Interviewer: The target is Activator of Hsp90 ATPase homologue 1/2-like C-terminal domain-containing protein, from Streptomycetaceae.

Its sequence: MDTVTLERRIAARPETVFGFLDDREKWLSWMGADGSFSFEPGGSYRTRVTGQSVASGRFITVDPHRRVVFSWGWESGPLLVPPGSSTIEITLAPTPEGTLLRLIHSGLPSTEACEAHAESWQHYVDRLATRAEGGDPGPDPWLRDGPENGRDPSAG

The starting minibinder, 65 residues long: NRFIRILRARGYTVVQKTMPFRSPNGPGTLTIYIITDPNGRRTYVVVRDDDDDVDDLLRRVLKLR

Computed backbone of the complex, before any changes:
Amino acid sequence: MDTVTLERRIAARPETVFGFLDDREKWLSWMGADGSFSFEPGGSYRTRVTGQSVASGRFITVDPHRRVVFSWGWESGPLLVPPGSSTIEITLAPTPEGTLLRLIHSGLPSTEACEAHAESWQHYVDRLATRAEGGDPGPDPWLRDGPENGRDPSAG
Amino acid sequence: NRFIRILRARGYTVVQKTMPFRSPNGPGTLTIYIITDPNGRRTYVVVRDDDDDVDDLLRRVLKLR
Repeated sequence: MDTVTLERRIAARPETVFGFLDDREKWLSWMGADGSFSFEPGGSYRTRVTGQSVASGRFITVDPHRRVVFSWGWESGPLLVPPGSSTIEITLAPTPEGTLLRLIHSGLPSTEACEAHAESWQHYVDRLATRAEGGDPGPDPWLRDGPENGRDPSAG
Repeated sequence: NRFIRILRARGYTVVQKTMPFRSPNGPGTLTIYIITDPNGRRTYVVVRDDDDDVDDLLRRVLKLR
């Protein structure tokens, strides 16, 4: 029962950051090429994150401006993290300079899965922070080529 | 690192891995602390290259003090 944790200081208010977690177009501006999302407890989501890699799951908690919890898994891939098998919690705490985001990905089955997701979440959280701060992180190179370190959390 | 010594004295295992990392904001490094508590639970804590207070981050993540 392994966990990946990261934090990111974001120069934007929690309300602004949360807007990228509860709206389809804003979500896709930092992660994924396409997808459908029902942003409510029990609502399902399905998103094409890297090239042909599809992640899906359900929202468990949607607490505006504070916290989102959703299940996560890949519909295919060698790391064997199927939909519903893991959980992501994102919390937003206000700070004098904006927001402290914390991401906790729990229920990962192996060291390999944890290391791949550690790299992947750093990548996507950096993109989220740039968007929330009003910037443009540019095209996501992982949509075409996948992670450059070879740590694709969904495929082999 | 002084806090890592305290963790080890409390029965934690701490392994550190560092790798190159490219982001929209430029090249850098990614550091992962792989921490196993005395009950065998493993936490992978991702640290940015500009995080100077790693001890405080680990304390918060592990809910110590």

How does this design sit?

Designer: Its third strand pairs through backbone hydrogen bonds with target Thr3 and Thr5. From that strand, binder Tyr44 and Val46 reach between the target's strand and a helix, flanked by binder Arg42 and Arg48. The binder's other strands meet that helix too, while its own second helix lies by target Thr5 and Glu7. Every structure here, and every gain, loss or tie, is computed rather than measured.

Interviewer: What does the candidate Tyr44→Ala/Val47→Lys do?

Designer: The modelled interaction gets weaker. Alanine keeps the backbone pairing and touches target Val4, but gives up the ring's contacts with Thr111, Cys114 and Glu115. Neither residue at binder position 47 engages the target, so the missing ring is the likelier cause, though the mutations come together.

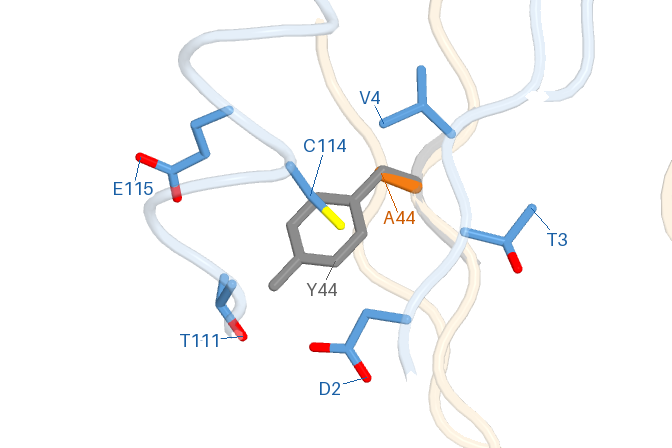
Tyr44→Ala, with the old side chain gray, the new one orange, and target residues including Val4, Thr111 and Cys114 blue. Throughout, dashed lines are the polar contacts of just the one model drawn; the text counts only contacts that most of the models share.

Interviewer: And Arg60→Gln?

Designer: The predicted interaction is much weaker. Arginine forms a salt bridge with target Glu7, which neutral glutamine only grazes, and binder Tyr44 also loses its packing against target Thr111. As a lone mutation, this suggests arginine suits the spot despite the target's nearby Arg9 and Arg102.

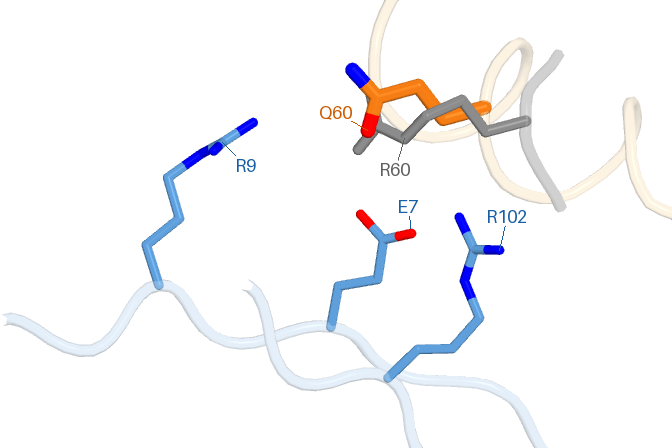
Arg60→Gln beside target Glu7, Arg9 and Arg102.

Interviewer: What about Arg42→His/Arg60→Asp?

Designer: It weakens the modelled interaction greatly. Aspartate trades the bridge to target Glu7 for one to Arg102, while histidine keeps the backbone pairing but loses the hydrogen bond to target Thr111. Binder Phe21 also sheds contacts with the target helix. The new bridge apparently cannot cover the combined losses.

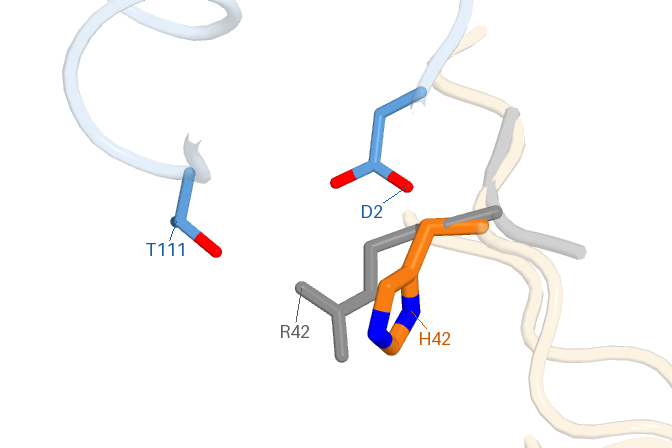
Arg42→His with target Asp2 and Thr111.

Interviewer: How does Thr43→His/Tyr44→Lys fare?

Designer: The computed interaction is far weaker, and the candidate cannot be placed reliably, so its contacts are unknown. Binder Thr43 only brushes the target in the parent, whereas Tyr44 is well surrounded. Putting a charge in that ring's place could be costly, but histidine may contribute.

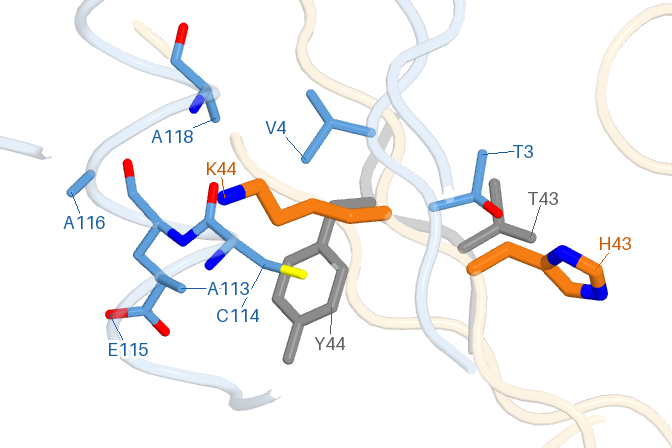
Thr43→His/Tyr44→Lys laid onto the parent's pose, near target Val4, Cys114, Glu115 and Ala118.

Interviewer: What happens with Asn25→Ser/Val47→Arg?

Designer: The modelled interaction gets stronger, and this candidate becomes the parent. Neither position holds a lasting contact with the target before or after, so direct contacts don't explain it. Elsewhere, binder Asp52 gains a salt bridge to target Arg9, though it also nears Glu7. Binder Pro24 reaches target Thr130, while binder Phe21 loses its helix contacts. The effect may be indirect.

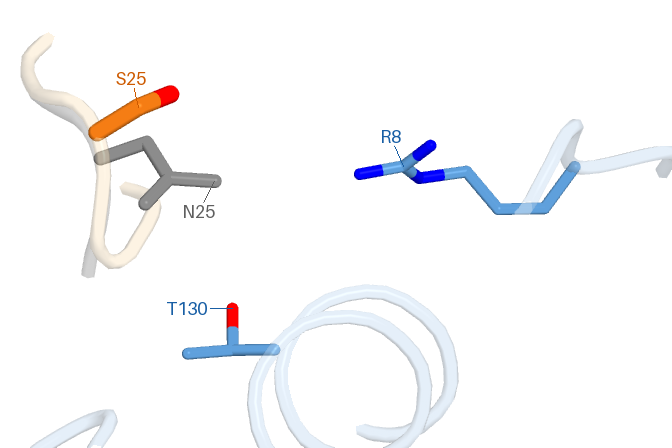
Asn25→Ser with target Arg8 and Thr130.

Interviewer: And Arg22→Gln/Tyr44→Phe on that parent?

Designer: The predicted interaction strengthens, so both mutations are carried forward. Phenylalanine retains the ring's contacts with target Val4, Thr111, Cys114 and Glu115, without the hydrogen bond to Thr111. Glutamine gives up a salt bridge to target Glu148. Both polar contacts look dispensable, but their loss doesn't explain the gain, and neither mutation can take sole credit.

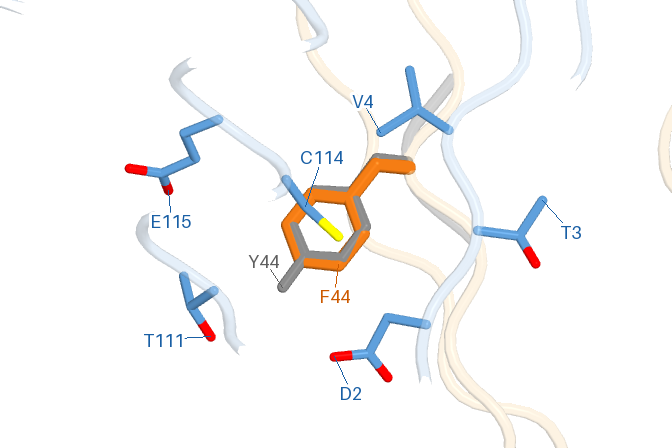
Tyr44→Phe among target Val4, Thr111, Cys114 and Glu115.

Interviewer: What does Arg42→Ser/Arg48→Tyr give?

Designer: A much weaker modelled interaction. In the parent, binder Arg42 bridges to target Asp2 and hydrogen-bonds to Thr111, while binder Arg48 bridges to target Asp126. All of those links go. Serine and tyrosine make hydrogen bonds with target Asp2 and Gln122, respectively, which seem poor substitutes for charge pairing at both ends of the strand.

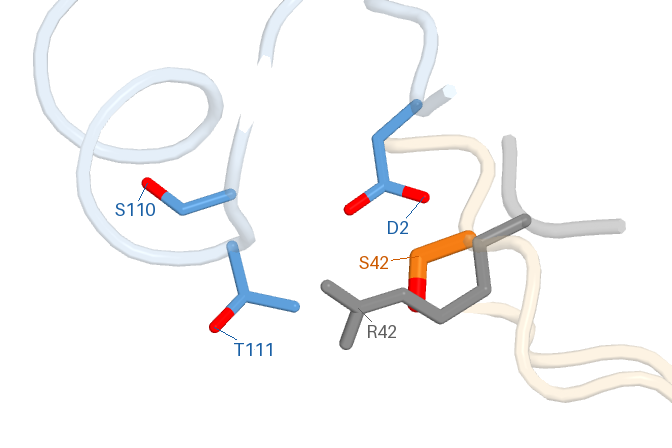
Arg42→Ser near target Asp2, Ser110 and Thr111.

Interviewer: And Lys63→Arg?

Designer: The computed interaction is about the same, and the parent stays. Both side chains are positive, and neither consistently reaches the target from this binder loop.

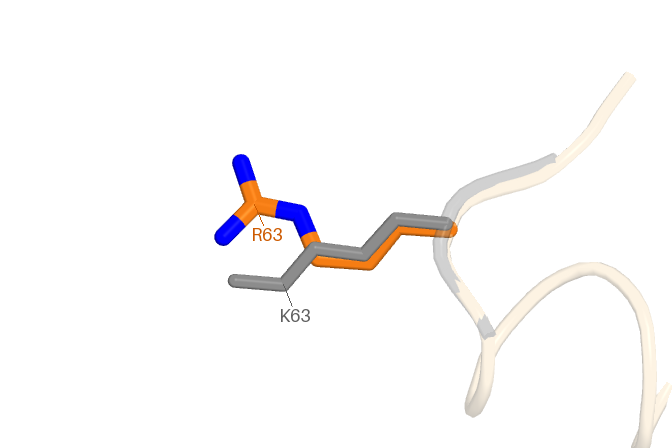
Lys63→Arg, with no target residue close enough to draw.

Interviewer: How about Leu30→Phe/Arg60→Lys?

Designer: The modelled interaction weakens sharply. Phenylalanine still touches target Glu119 and Gln122, and lysine still bridges to Glu7, although binder Lys17 loses its packing against target Glu115. These contacts hardly explain so large a drop. Either the bulkier ring fits poorly, or binder position 60 needs more than a positive charge, or both.

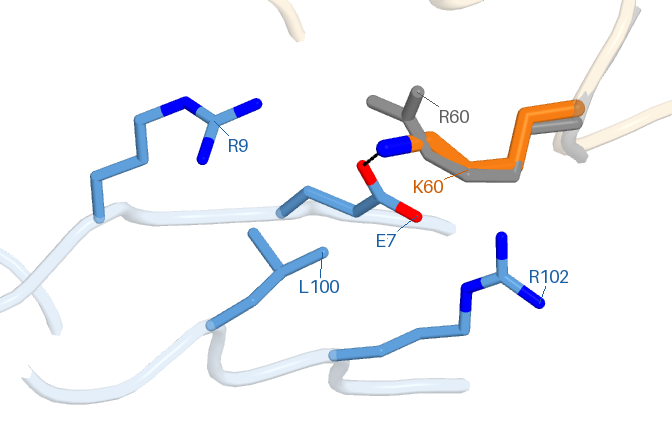
Arg60→Lys with target Glu7, Arg9, Leu100 and Arg102.

Interviewer: What comes of Phe44→Asn?

Designer: The predicted interaction gets weaker. Asparagine keeps the strand pairing and adds a hydrogen bond to the backbone of target Thr3, yet loses contact with Asp2, Thr111 and Glu115. With nothing else mutated, this suggests the ring's broad surface is worth more than an extra polar bond.

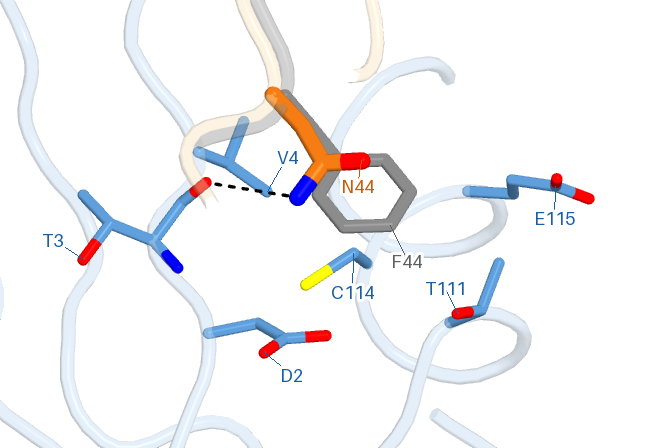
Phe44→Asn among target Thr3, Val4, Thr111 and Cys114.

Interviewer: And Leu30→Ile/Arg42→Lys?

Designer: That weakens the modelled interaction. Isoleucine leaves target Glu119 and only skims Gln122. Lysine, though positive, loses both the salt bridge to target Asp2 and the hydrogen bond to Thr111. Arginine's forked tip may be better at serving both partners.

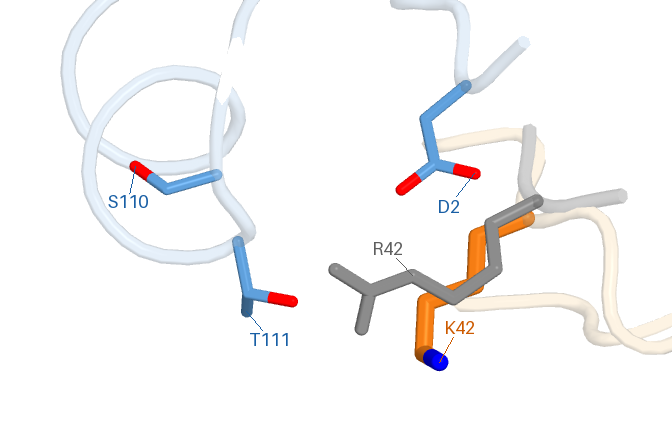
Arg42→Lys beside target Asp2, Ser110 and Thr111.

Interviewer: What about Ile32→Asp/Arg48→Glu?

Designer: The computed interaction is far weaker, and the binder sits differently. Aspartate hydrogen-bonds to target Gln122, replacing isoleucine's packing against Glu115 and Ala118. Glutamate finds no regular partner, where arginine bridges to target Asp126. Adding negative charges opposite an already acidic helix plausibly drives the shift.

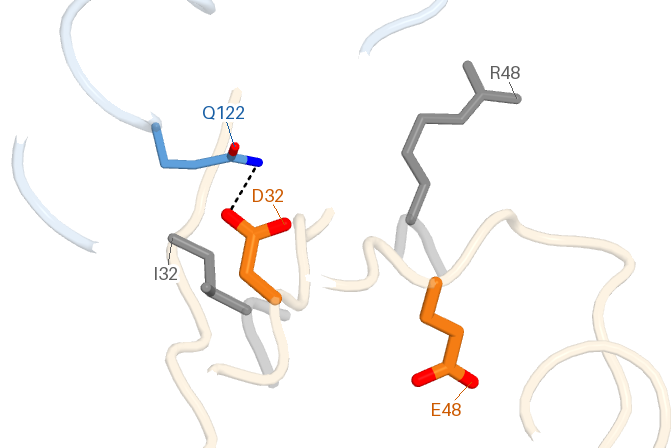
Ile32→Asp/Arg48→Glu near target Gln122, with the parent laid onto the candidate's pose.

Interviewer: How does Leu57→Tyr do?

Designer: The modelled interaction gets stronger, making this the new parent. Like leucine, tyrosine rests against target Glu7 from the binder's second helix, but it also hydrogen-bonds to that residue's backbone. Binder Val45 and Val61 gain contacts with target Thr5 and Glu7, respectively. Tyrosine's length and hydroxyl probably help fasten the binder along the target strand.

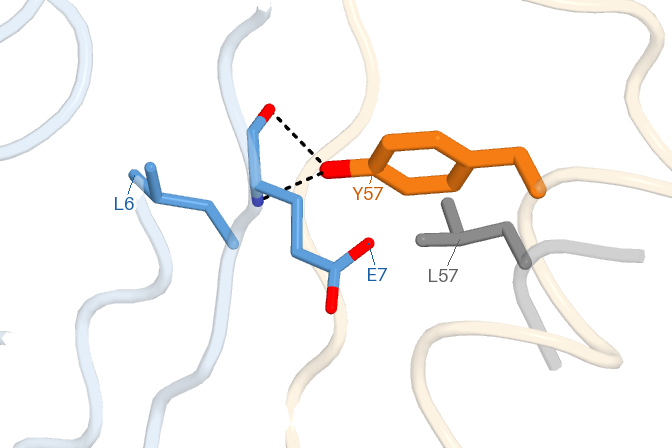
Leu57→Tyr next to target Leu6 and Glu7.

Interviewer: And Ile32→Glu/Phe44→Trp?

Designer: The predicted interaction becomes much weaker, with no trustworthy placement to read contacts from. Glutamate would put a negative charge near target Glu115, and tryptophan may overfill the space by target Val4 and Cys114. Either could be responsible.

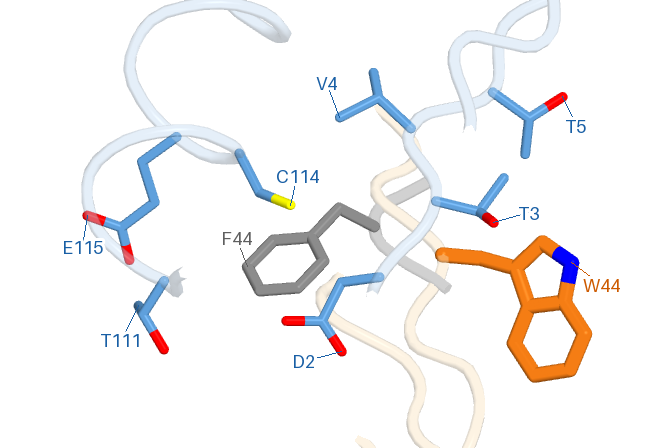
Phe44→Trp laid onto the parent's pose, among target Val4, Thr111, Cys114 and Glu115.

Interviewer: What does Leu30→Ile do by itself?

Designer: It leaves the modelled interaction essentially unchanged, so leucine stays. Isoleucine keeps touching target Glu119 and releases Gln122, which binder Val46 picks up. That points toward Arg42→Lys as the costly half of the earlier pair, although the parent now differs.

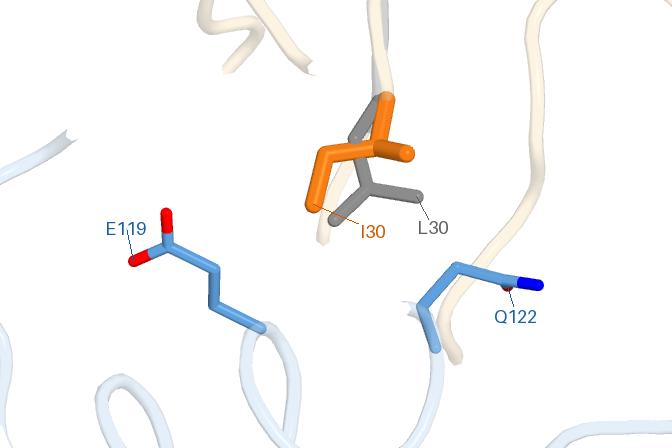
Leu30→Ile with target Glu119 and Gln122.

Interviewer: And Met19→Gly/Val46→Asn?

Designer: The computed interaction weakens. Asparagine keeps valine's contacts with target Leu6 and Ala118 and adds hydrogen bonds to Gln122 and the Ala118 backbone. Glycine removes only a faint touch on target Glu119. Burying a polar group may cost more than those bonds repay, or glycine may loosen the binder's first strand.

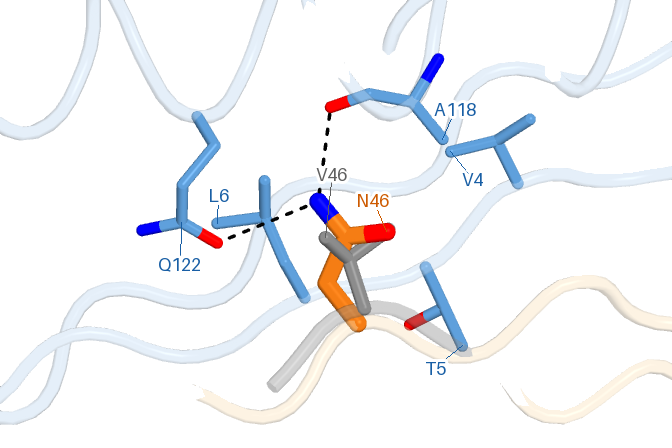
Val46→Asn near target Leu6, Ala118 and Gln122.

Interviewer: What happens with Arg42→Lys/Phe44→Val?

Designer: The modelled interaction gets much weaker. Lysine again misses the bridge to target Asp2 and the bond to Thr111, and valine's short side chain reaches only target Val4 and Cys114. Binder Ile34 now touches target Thr111 and Glu115, apparently without making up for those losses. The backbone pairing survives, so it seems insufficient alone.

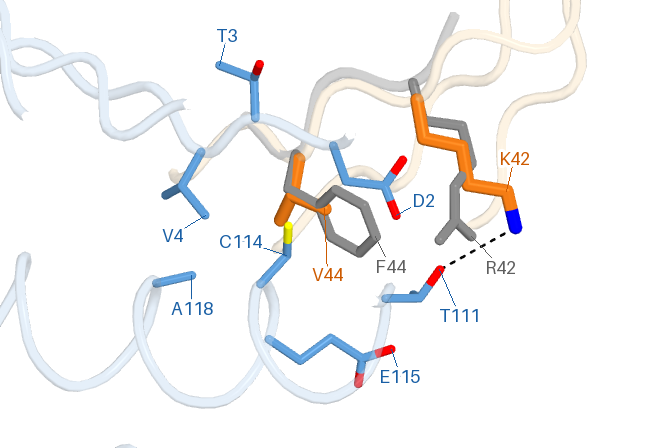
Arg42→Lys/Phe44→Val with target Asp2, Val4, Thr111 and Cys114.

Interviewer: How about Ile32→Ser/Tyr57→Glu?

Designer: The predicted interaction is far weaker. Serine loses target Glu115 and scarcely reaches Ala118. Glutamate drops the hydrogen bond to target Glu7's backbone and sets a negative charge beside that acid. Lost packing and repulsion may both contribute.

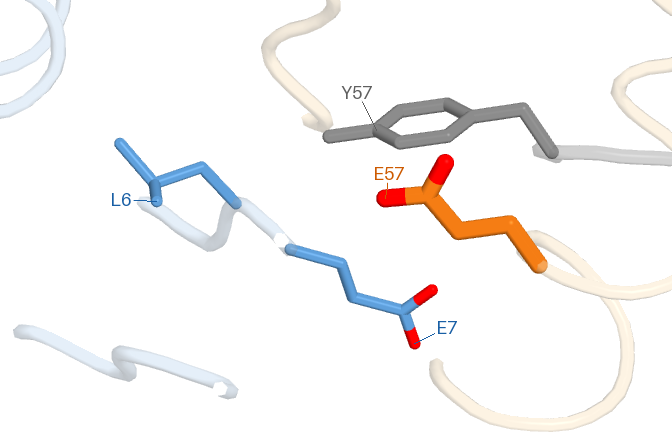
Tyr57→Glu beside target Leu6 and Glu7.

Interviewer: Which design comes out best overall?

Designer: The one carrying Arg22→Gln/Asn25→Ser/Tyr44→Phe/Val47→Arg/Leu57→Tyr. Its modelled interaction is much stronger than the starting design's, and its interface is predicted with confidence.

Its sequence: NRFIRILRARGYTVVQKTMPFQSPSGPGTLTIYIITDPNGRRTFVVRRDDDDDVDDYLRRVLKLR

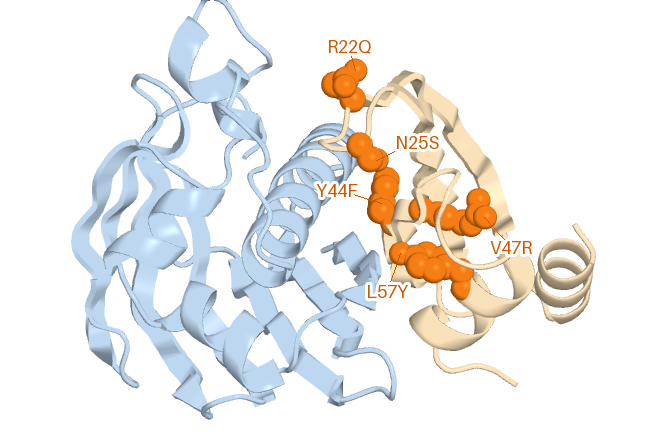
The whole final complex, with the target pale blue, the binder pale orange and the side chains that differ from the start as orange spheres.

Interviewer: What does this target want from a binder?

Designer: The predictions favor a strand paired with target Thr3 and Thr5, with a phenylalanine-sized ring at binder position 44 against target Val4 and Cys114. They favor binder Tyr57 and Arg60 around target Glu7, one bonding to its backbone and the other pairing with its charge. Single mutations support each of those side chains.

Less certainly, since the evidence comes from paired mutations, they favor arginines at binder positions 42 and 48, facing target Asp2 and Asp126, and nonpolar side chains at binder positions 32 and 46, by target Ala118. Binder Ser25 and Arg47 help as a pair without steady contact, while binder positions 30 and 63 tolerate isoleucine and arginine, respectively.

The predictions argue against small or charged replacements for the ring, acidic residues opposite the target's acids, and assuming that lysine can stand in for an interface arginine. An added hydrogen bond is no guarantee either: where it helps most clearly, the existing packing is kept too.